# Side-chain swaps in a minibinder against riboflavin synthase

The target is riboflavin synthase from Bacillaceae.

Target sequence: MFTGIVEEKGKIKTIKKNRNSSTLTIEGKTVTKDVAIGESISVNGVCLTVTAFNNDWFSVDVIPETFRTSSLAGVTTGIEVNLERAMRASDRFGGHFVSGHVDAVGTIAKLWEEANALYLTIDVAEKGLPYITEKGSISVDGTSLTVFGLSEKGFTISLIPETQRATILSQKREGDVVNIEYDMLAKYMDRLLSARYQNEKKSNSAAAITVDKLQQYGFLE

Starting binder sequence: HLNHVLKGLEPGIRHPMQKLQRMARRAQTPAEKDLLKDVAYEFLKDHAAPSQVEEVYDAYAEFVDSQ

Backbone model:
């Protein structure tokens, strides 16, 4: 479990393909200070289990399904990645609840600067749009962000200077991919609302709940 | 009462439940309130300790009904 507050940018050191998985070795200093084998580190929002480490790097094994469902498929040696250690029982943090299980891969559609902020518009599959609300929380490459605006195909985020320095997001270009994790409560609401819609077809249910209305209420903090 | 119950929970449960509390203050219809209770129950069943589920759910449901 993570917060979406990136602790450092790491760098892919080596990628070794094995029969059933790939081993990534990733350079990092902060996340390796008190890590143990079997603990989890978020890599661009993907929860991965540490198999080896020292002061300057750690290794993880990545199965093919994880590559297929995340932007990790495109990583190469020398690429920077966002790193965060898994929370421990007594931690305090900002951000929001981030599981480290990627829901979708989004694509950078536009970037522009206005004053000292960097804006990114990210396209997602149509099926993901119900999980995104203006002013709601979203994880982008493991970074907890507030949705600034919505579009037909996705959403816009605004990066303040600290987020630009602390994460890989300021390095993105149009066409680049990012890992998306939707708010966990949005997923529960969608599942339960869909089940109620099926029951309404079988019965004369009175008040209809709209997904849009609950997204408006449910994802504002 | 709900605030007291939530403060005793670990952050991974407390923060989502606090978000559900804010949503309950904005719910306008009985159907919205019932949905929020169901969401709370399913979340607690999946993430909270089994011994906590009923206490936290009952406090949340009472809060929702009072709105």
């Amino acid at each position: 479990m993570f917060t979406g507050i990136v602790e450092e940018k790491g760098k892919i050191k080596t990628i070794k393909k094995n029969r059933n998985s790939s081993t990534l070795t990733i350079e990092g200093k902060t996340v390796t200070k008190d890590v143990a084998i079997g603990e989890s580190i978020s890599v661009n929002g993907v929860c991965l289990t540490v198999t080896a480490f020292n002061n300057d790097w750690f290794s993880v094994d990545v199965i093919p399904e994880t590559f297929r469902t995340s932007s990790l498929a495109g990583v190469t040696t020398g690429i920077e990645v966002n790193l965060e250690r898994a929370m421990r029982a007594s931690d305090r943090f900002g951000g929001h609840f981030v599981s480290g299980h990627v829901d979708a891969v989004g694509t950078i559609a536009k970037l522009w600067e206005e004053a000292n902020a960097l804006y990114l518009t990210i396209d997602v599959a149509e099926k993901g749009l119900p999980y995104i609300t203006e002013k709601g929380s979203i994880s982008v490459d493991g970074t907890s962000l507030t949705v600034f605006g919505l579009s037909e195909k996705g959403f816009t985020i605004s990066l303040i200077p600290e987020t630009q320095r602390a994460t890989i997001l300021s390095q993105k270009r149009e066409g680049d991919v990012v890992n998306i994790e939707y708010d966990m409560l949005a997923k529960y609401m969608d599942r339960l609302l869909s089940a109620r819609y099926q029951n309404e077809k079988k019965s004369n249910s009175a008040a209809a709940i709209t997904v849009d209305k609950l997204q408006q209420y449910g994802f504002l903090e | 009462h709900l605030n007291h119950v939530l403060k005793g929970l670990e952050p991974g449960i407390r923060h989502p439940m606090q978000k559900l509390q804010r949503m309950a203050r904005r719910a306008q219809t009985p159907a919205e309130k019932d949905l929020l209770k169901d969401v709370a129950y399913e979340f607690l069943k999946d993430h909270a300790a089994p011994s906590q589920v009923e206490e936290v759910y009952d406090a949340y449901a009472e809060f929702v009904d009072s709105q």

All structures and binding changes described here are computed predictions, and none has been checked by measurement.

## 1. G12→I and A31→K

If you make G12→I and A31→K in this binder, predicted binding stays about the same. In helix 2, the glycine only grazes target F97, whereas isoleucine packs against M1, M87, F93 and F97. In helix 3, lysine trades alanine's contacts with target A207 and I209 for a salt bridge to E200. The added contacts bring no net benefit, and the starting design stays.

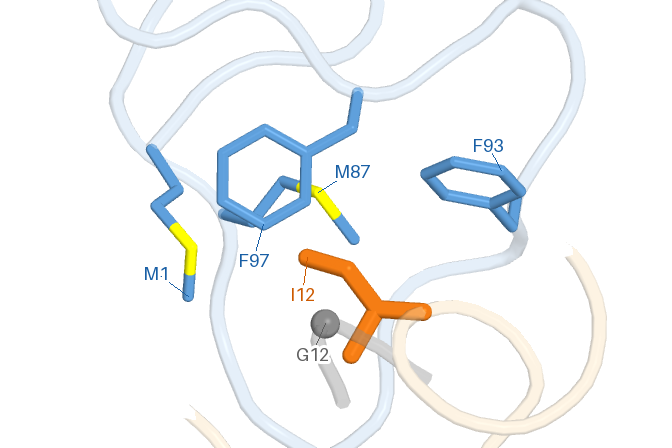
G12→I beside target M1, M87, F93 and F97, with the old side chain gray, the new one orange and target residues blue. The close-ups each come from a single predicted structure, whose polar contacts are dashed; a bond that most other predictions lack is treated as absent in the text.

## 2. F43→I

Put simply, F43→I is predicted to make the binder stick much more tightly. Both side chains pack from helix 3 against target M184 and Y188, so the smaller, branched one probably fits better and lets helix 2 settle. There, binder P16 shifts from target L185 to M184, R22 gains a hydrogen bond to the backbone of target G218, and M23 reaches target L214. The swap is carried forward.

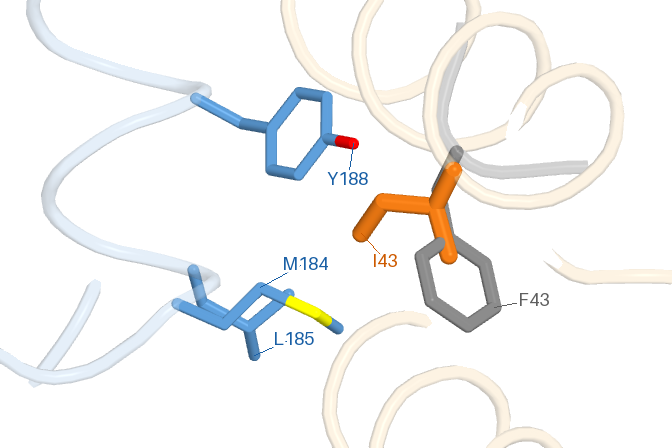
F43→I with target M184, L185 and Y188.

## 3. Q28→D and E42→Q

The takeaway for Q28→D with E42→Q is that predicted binding deteriorates. The binder's loop residue Q28 hydrogen-bonds to target K213 and Y217, while the shorter aspartate holds no lasting contact. In helix 3, neutral glutamine keeps target Y188 but loses glutamate's salt bridge to R191 and its packing on L192. Either swap could be responsible, and neither is kept.

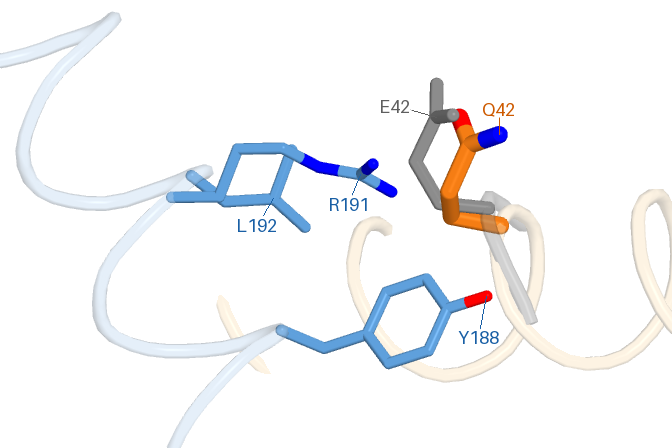
E42→Q with target Y188, R191 and L192.

## 4. H47→F

For H47→F, modelled affinity is far lower than for the best design so far. The helix 3 histidine rests on target M184 and hydrogen-bonds to Y188. Phenylalanine packs against both and against F97, but its ring cannot form that bond, which may matter more than the added nonpolar contact. Binder R22 also loses its bond to target G218. Histidine stays.

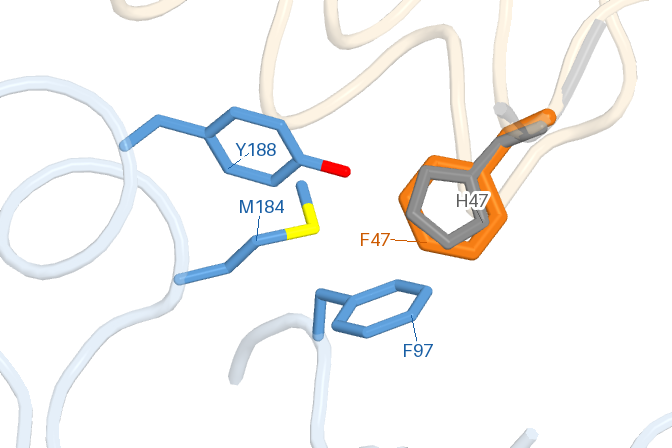
H47→F with target F97, M184 and Y188.

## 5. E10→M and H47→F

If you combine E10→M with H47→F, predicted binding goes down. Methionine brings a binder loop position with no stable contact onto target A89, while phenylalanine again exchanges the hydrogen bond to target Y188 for packing. The loss is milder than with H47→F alone, though the contacts do not establish why. The pair is dropped.

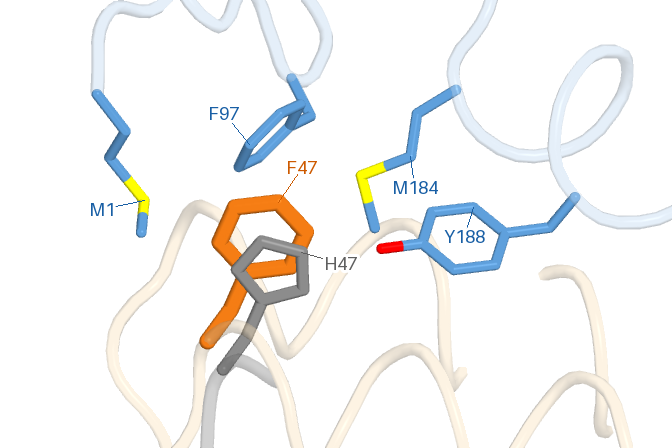
H47→F with target M1, F97, M184 and Y188.

## 6. R22→L

In short, R22→L is expected to make the binder hold much less tightly. The long arginine reaches from helix 2 to donate a hydrogen bond to the backbone of target G218. Leucine is shorter, has no side-chain donor and finds no lasting partner. Binder M23 also slips off target L214, Q215 and G218, suggesting that arginine helps hold this stretch of the target in place. R22 is retained.

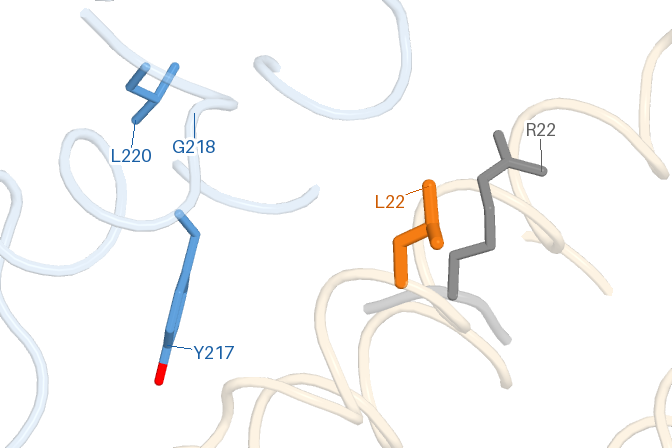
R22→L with target Y217, G218 and L220.

## 7. P16→V

For P16→V, the prediction is that binding improves. In helix 2, proline contacts only target M184, whereas valine packs against F97, M184 and L185, and binder I13 gains contact with target F97 too. Valine probably fills this nonpolar patch more fully, and it restores a backbone NH that may steady the helix. The swap joins I43 in the best design so far.

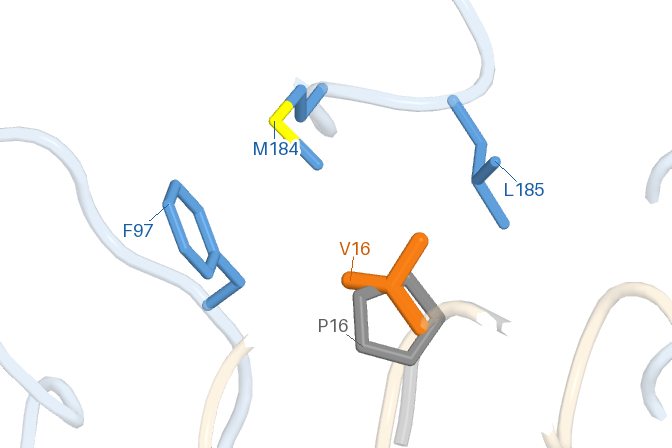
P16→V with target F97, M184 and L185.

## 8. K19→H

With K19→H, computed affinity is far lower than for the best design so far. The helix 2 lysine forms a salt bridge with target D183 and packs against L185 and F219. Histidine, shorter and mostly uncharged, keeps only L185. Binder R26 also loses its hydrogen bond to the backbone of target E221. Lysine's reach and charge both plausibly matter, and it stays.

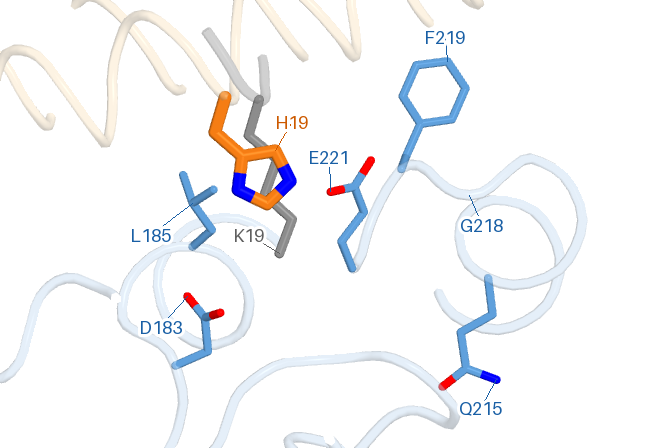
K19→H with target D183, L185, Q215, G218, F219 and E221.

## 9. H47→F

If you make H47→F now that V16 is present, predicted binding falls sharply. As before, phenylalanine packs against target F97, M184 and Y188 but gives up the hydrogen bond to Y188. The repeat strengthens the inference that this position needs a ring with a polar atom, and the swap is discarded.

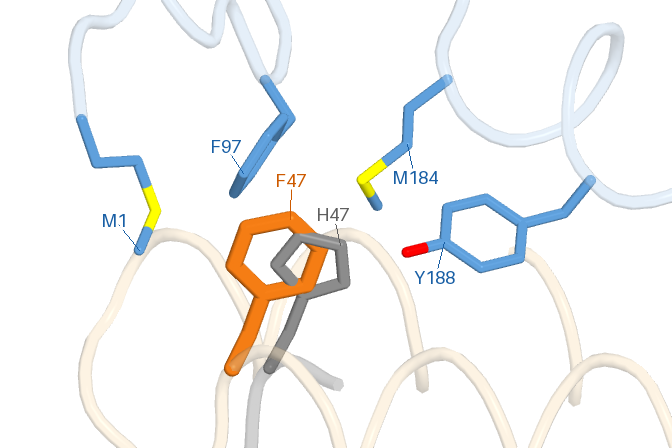
H47→F with target M1, F97, M184 and Y188.

## 10. E10→M

Put simply, E10→M alone is predicted to loosen binding. Methionine touches target R88 and A89, where the loop glutamate has no stable partner. Farther away, binder R22 loses target G218, and binder M23 exchanges target Q215 and Y217 for F219. The local contacts do not explain the decline, and the swap is not adopted here.

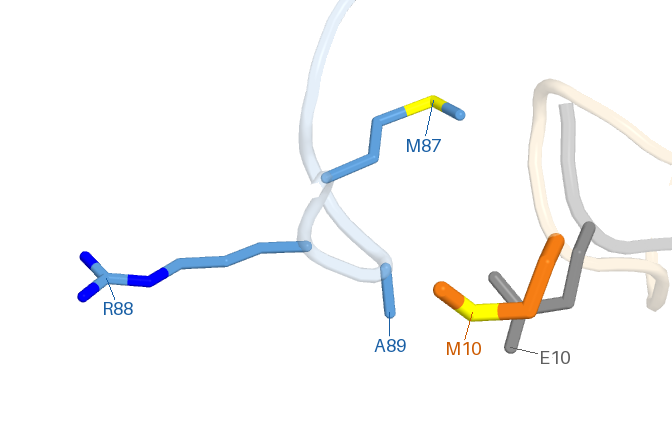
E10→M with target M87, R88 and A89.

## 11. Q28→D

The takeaway for Q28→D is that predicted binding holds steady. In the best design so far, this loop glutamine only brushes target K213 and Y217, and aspartate brushes Y217 alone. Binder E32 loses a hydrogen bond to target Y217 at no evident cost. Position 28 seems to contribute little in this setting, and the design is unchanged.

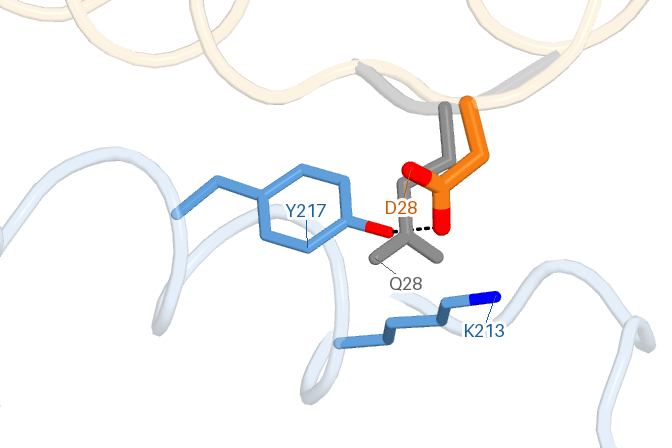
Q28→D with target K213 and Y217.

## 12. A27→F

For A27→F, modelled affinity is lower than for the best design so far. The loop alanine scarcely meets target Y217, while phenylalanine packs against K213 and L214. Meanwhile, binder R22 loses its bond to target G218, and binder M23 loses target Q215 and Y217. The bulky ring may displace the target segment that helix 2 holds, so alanine remains.

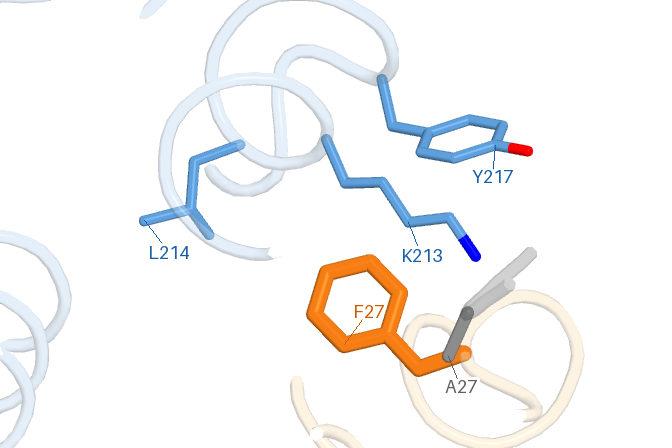
A27→F with target K213, L214 and Y217.

## 13. Q28→D and E42→Q

If you make Q28→D and E42→Q in the best design so far, predicted binding goes down. Aspartate loses the loop's faint contacts with the target. Glutamine keeps the packing on target Y188 and L192 but loses glutamate's salt bridge, here to R196. Since Q28→D alone is neutral in this same design, the lost charge at binder position 42 is the likelier cause. Neither swap is kept.

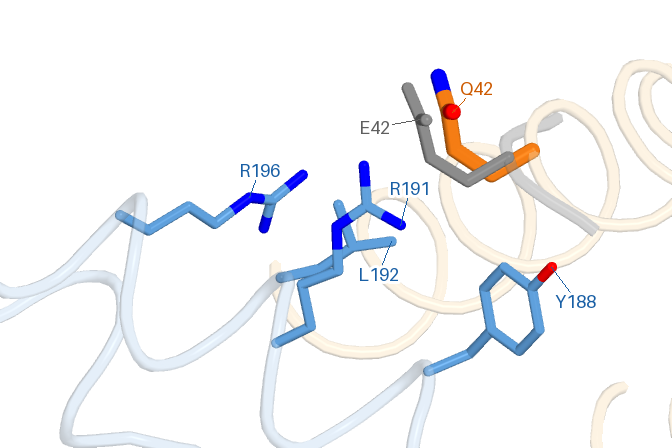
E42→Q with target Y188, R191, L192 and R196.

## 14. I43→F

In short, I43→F is expected to make the binder stick much less tightly. The restored phenylalanine touches target F97 as well as M184 and Y188, but binder I13 loses target F97, V16 loses target M184, and R22 loses target G218. The large ring appears to crowd helix 2 away from its partners, in agreement with variant 2. Isoleucine stays.

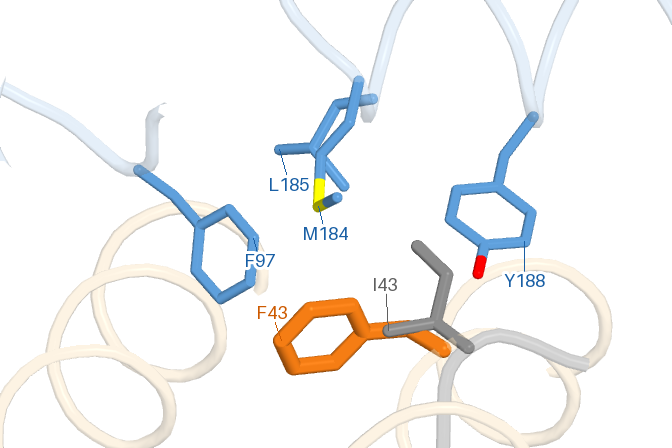
I43→F with target F97, M184, L185 and Y188.

## 15. E10→M and Y60→F

For E10→M with Y60→F, the prediction is that binding improves. Methionine gives the binder loop a contact with target A89. Position 60, in helix 4, has no lasting target contact with either ring. Because E10→M alone is unfavorable in this same design, removing the tyrosine hydroxyl seems to matter, perhaps through the binder's own packing. The contacts do not explain the gain, and Y60→F is untested alone. Both swaps are carried forward.

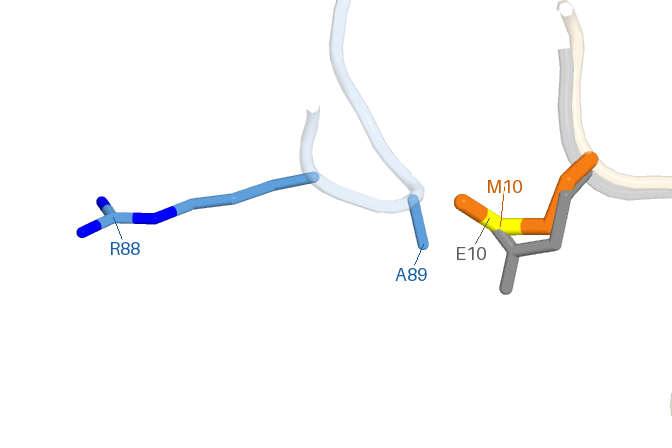
E10→M with target R88 and A89.

## 16. E42→D

With E42→D, computed affinity is similar to that of the best design so far. The shorter aspartate gives up target L192, but keeps Y188 and the salt bridge to R196 and adds another to R191. Set beside the glutamine variants, this suggests that negative charge matters more than length at this helix 3 position. With nothing gained, glutamate remains.

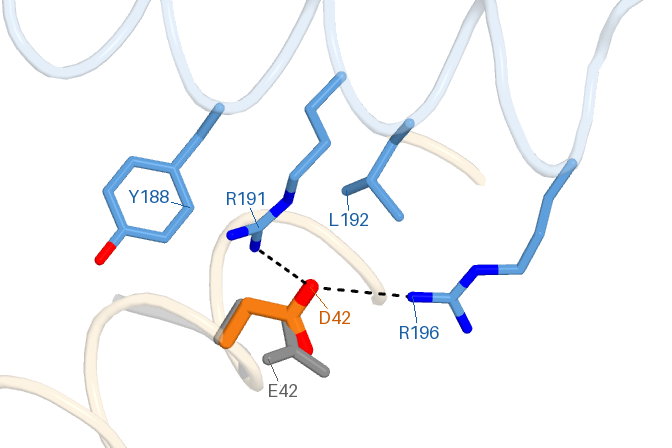
E42→D with target Y188, R191, L192 and R196.

## 17. P11→A and E32→M

If you make P11→A and E32→M, predicted binding drops steeply. In helix 2, alanine keeps proline's contact with target F93. In helix 3, methionine still packs against target I209 and L214 but loses glutamate's salt bridge to K213 and its hydrogen bond and packing with Y217. Those losses are a plausible cause, although neither swap is tested alone and removing proline could also matter. Both are dropped.

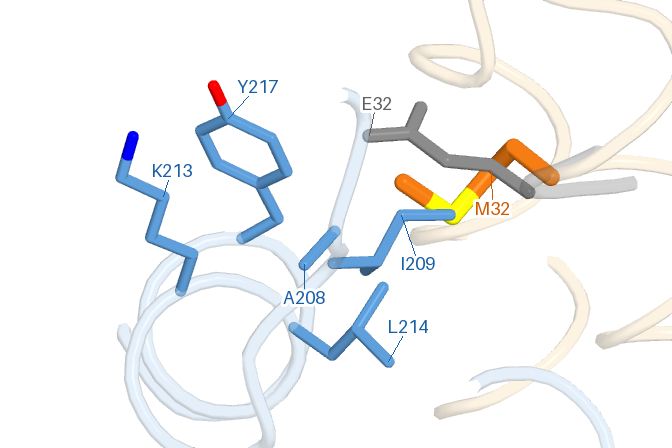
E32→M with target A208, I209, K213, L214 and Y217.

## The best design

Variant 15 is the best overall, carrying E10→M, P16→V, F43→I and Y60→F. It is predicted to bind far better than the starting design, and its interface is modelled with confidence.

Final binder sequence: HLNHVLKGLMPGIRHVMQKLQRMARRAQTPAEKDLLKDVAYEILKDHAAPSQVEEVYDAFAEFVDSQ

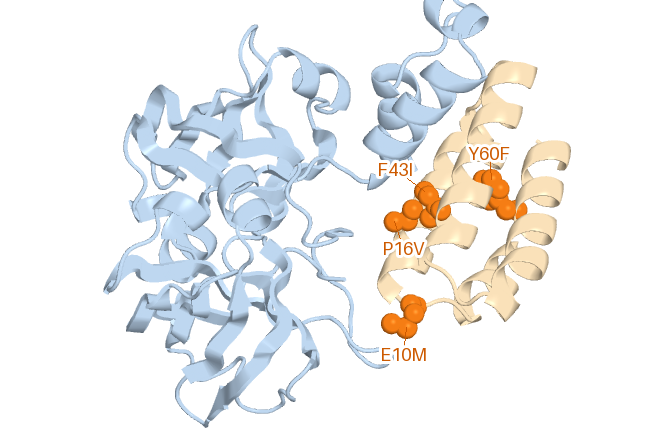
The final complex, with the target pale blue, the binder pale orange and the side chains that differ from the start as orange spheres.

## What this target wants from a binder

The predictions favor a closely fitted nonpolar core presented by helices 2 and 3. Compact, branched side chains at binder positions 16 and 43 suit the patch formed by target F97, M184, L185 and Y188. Binder I13, L20, M23, L35 and V39 extend the nonpolar surface, though they are never swapped.

Around that core, the predictions favor specific polar partners. Binder position 47 prefers histidine, hydrogen-bonded to target Y188, and position 22 prefers arginine, reaching the backbone of target G218. Position 19 prefers lysine, although its salt bridge to target D183 is absent from the final model. Position 42 appears to need an acid of either length near target R191 and R196. Binder E32, facing target K213 and Y217, is also worth keeping, on less direct evidence. Position 28 tolerates aspartate, and M10 is favorable only in the variant that also has F60.

The predictions argue against phenylalanine at binder positions 27, 43 and 47, and against trading the interface's hydrogen bonds or charges for nonpolar bulk. A swap that touches more of the target can still lower predicted affinity, so each is best judged together with what its neighbors lose.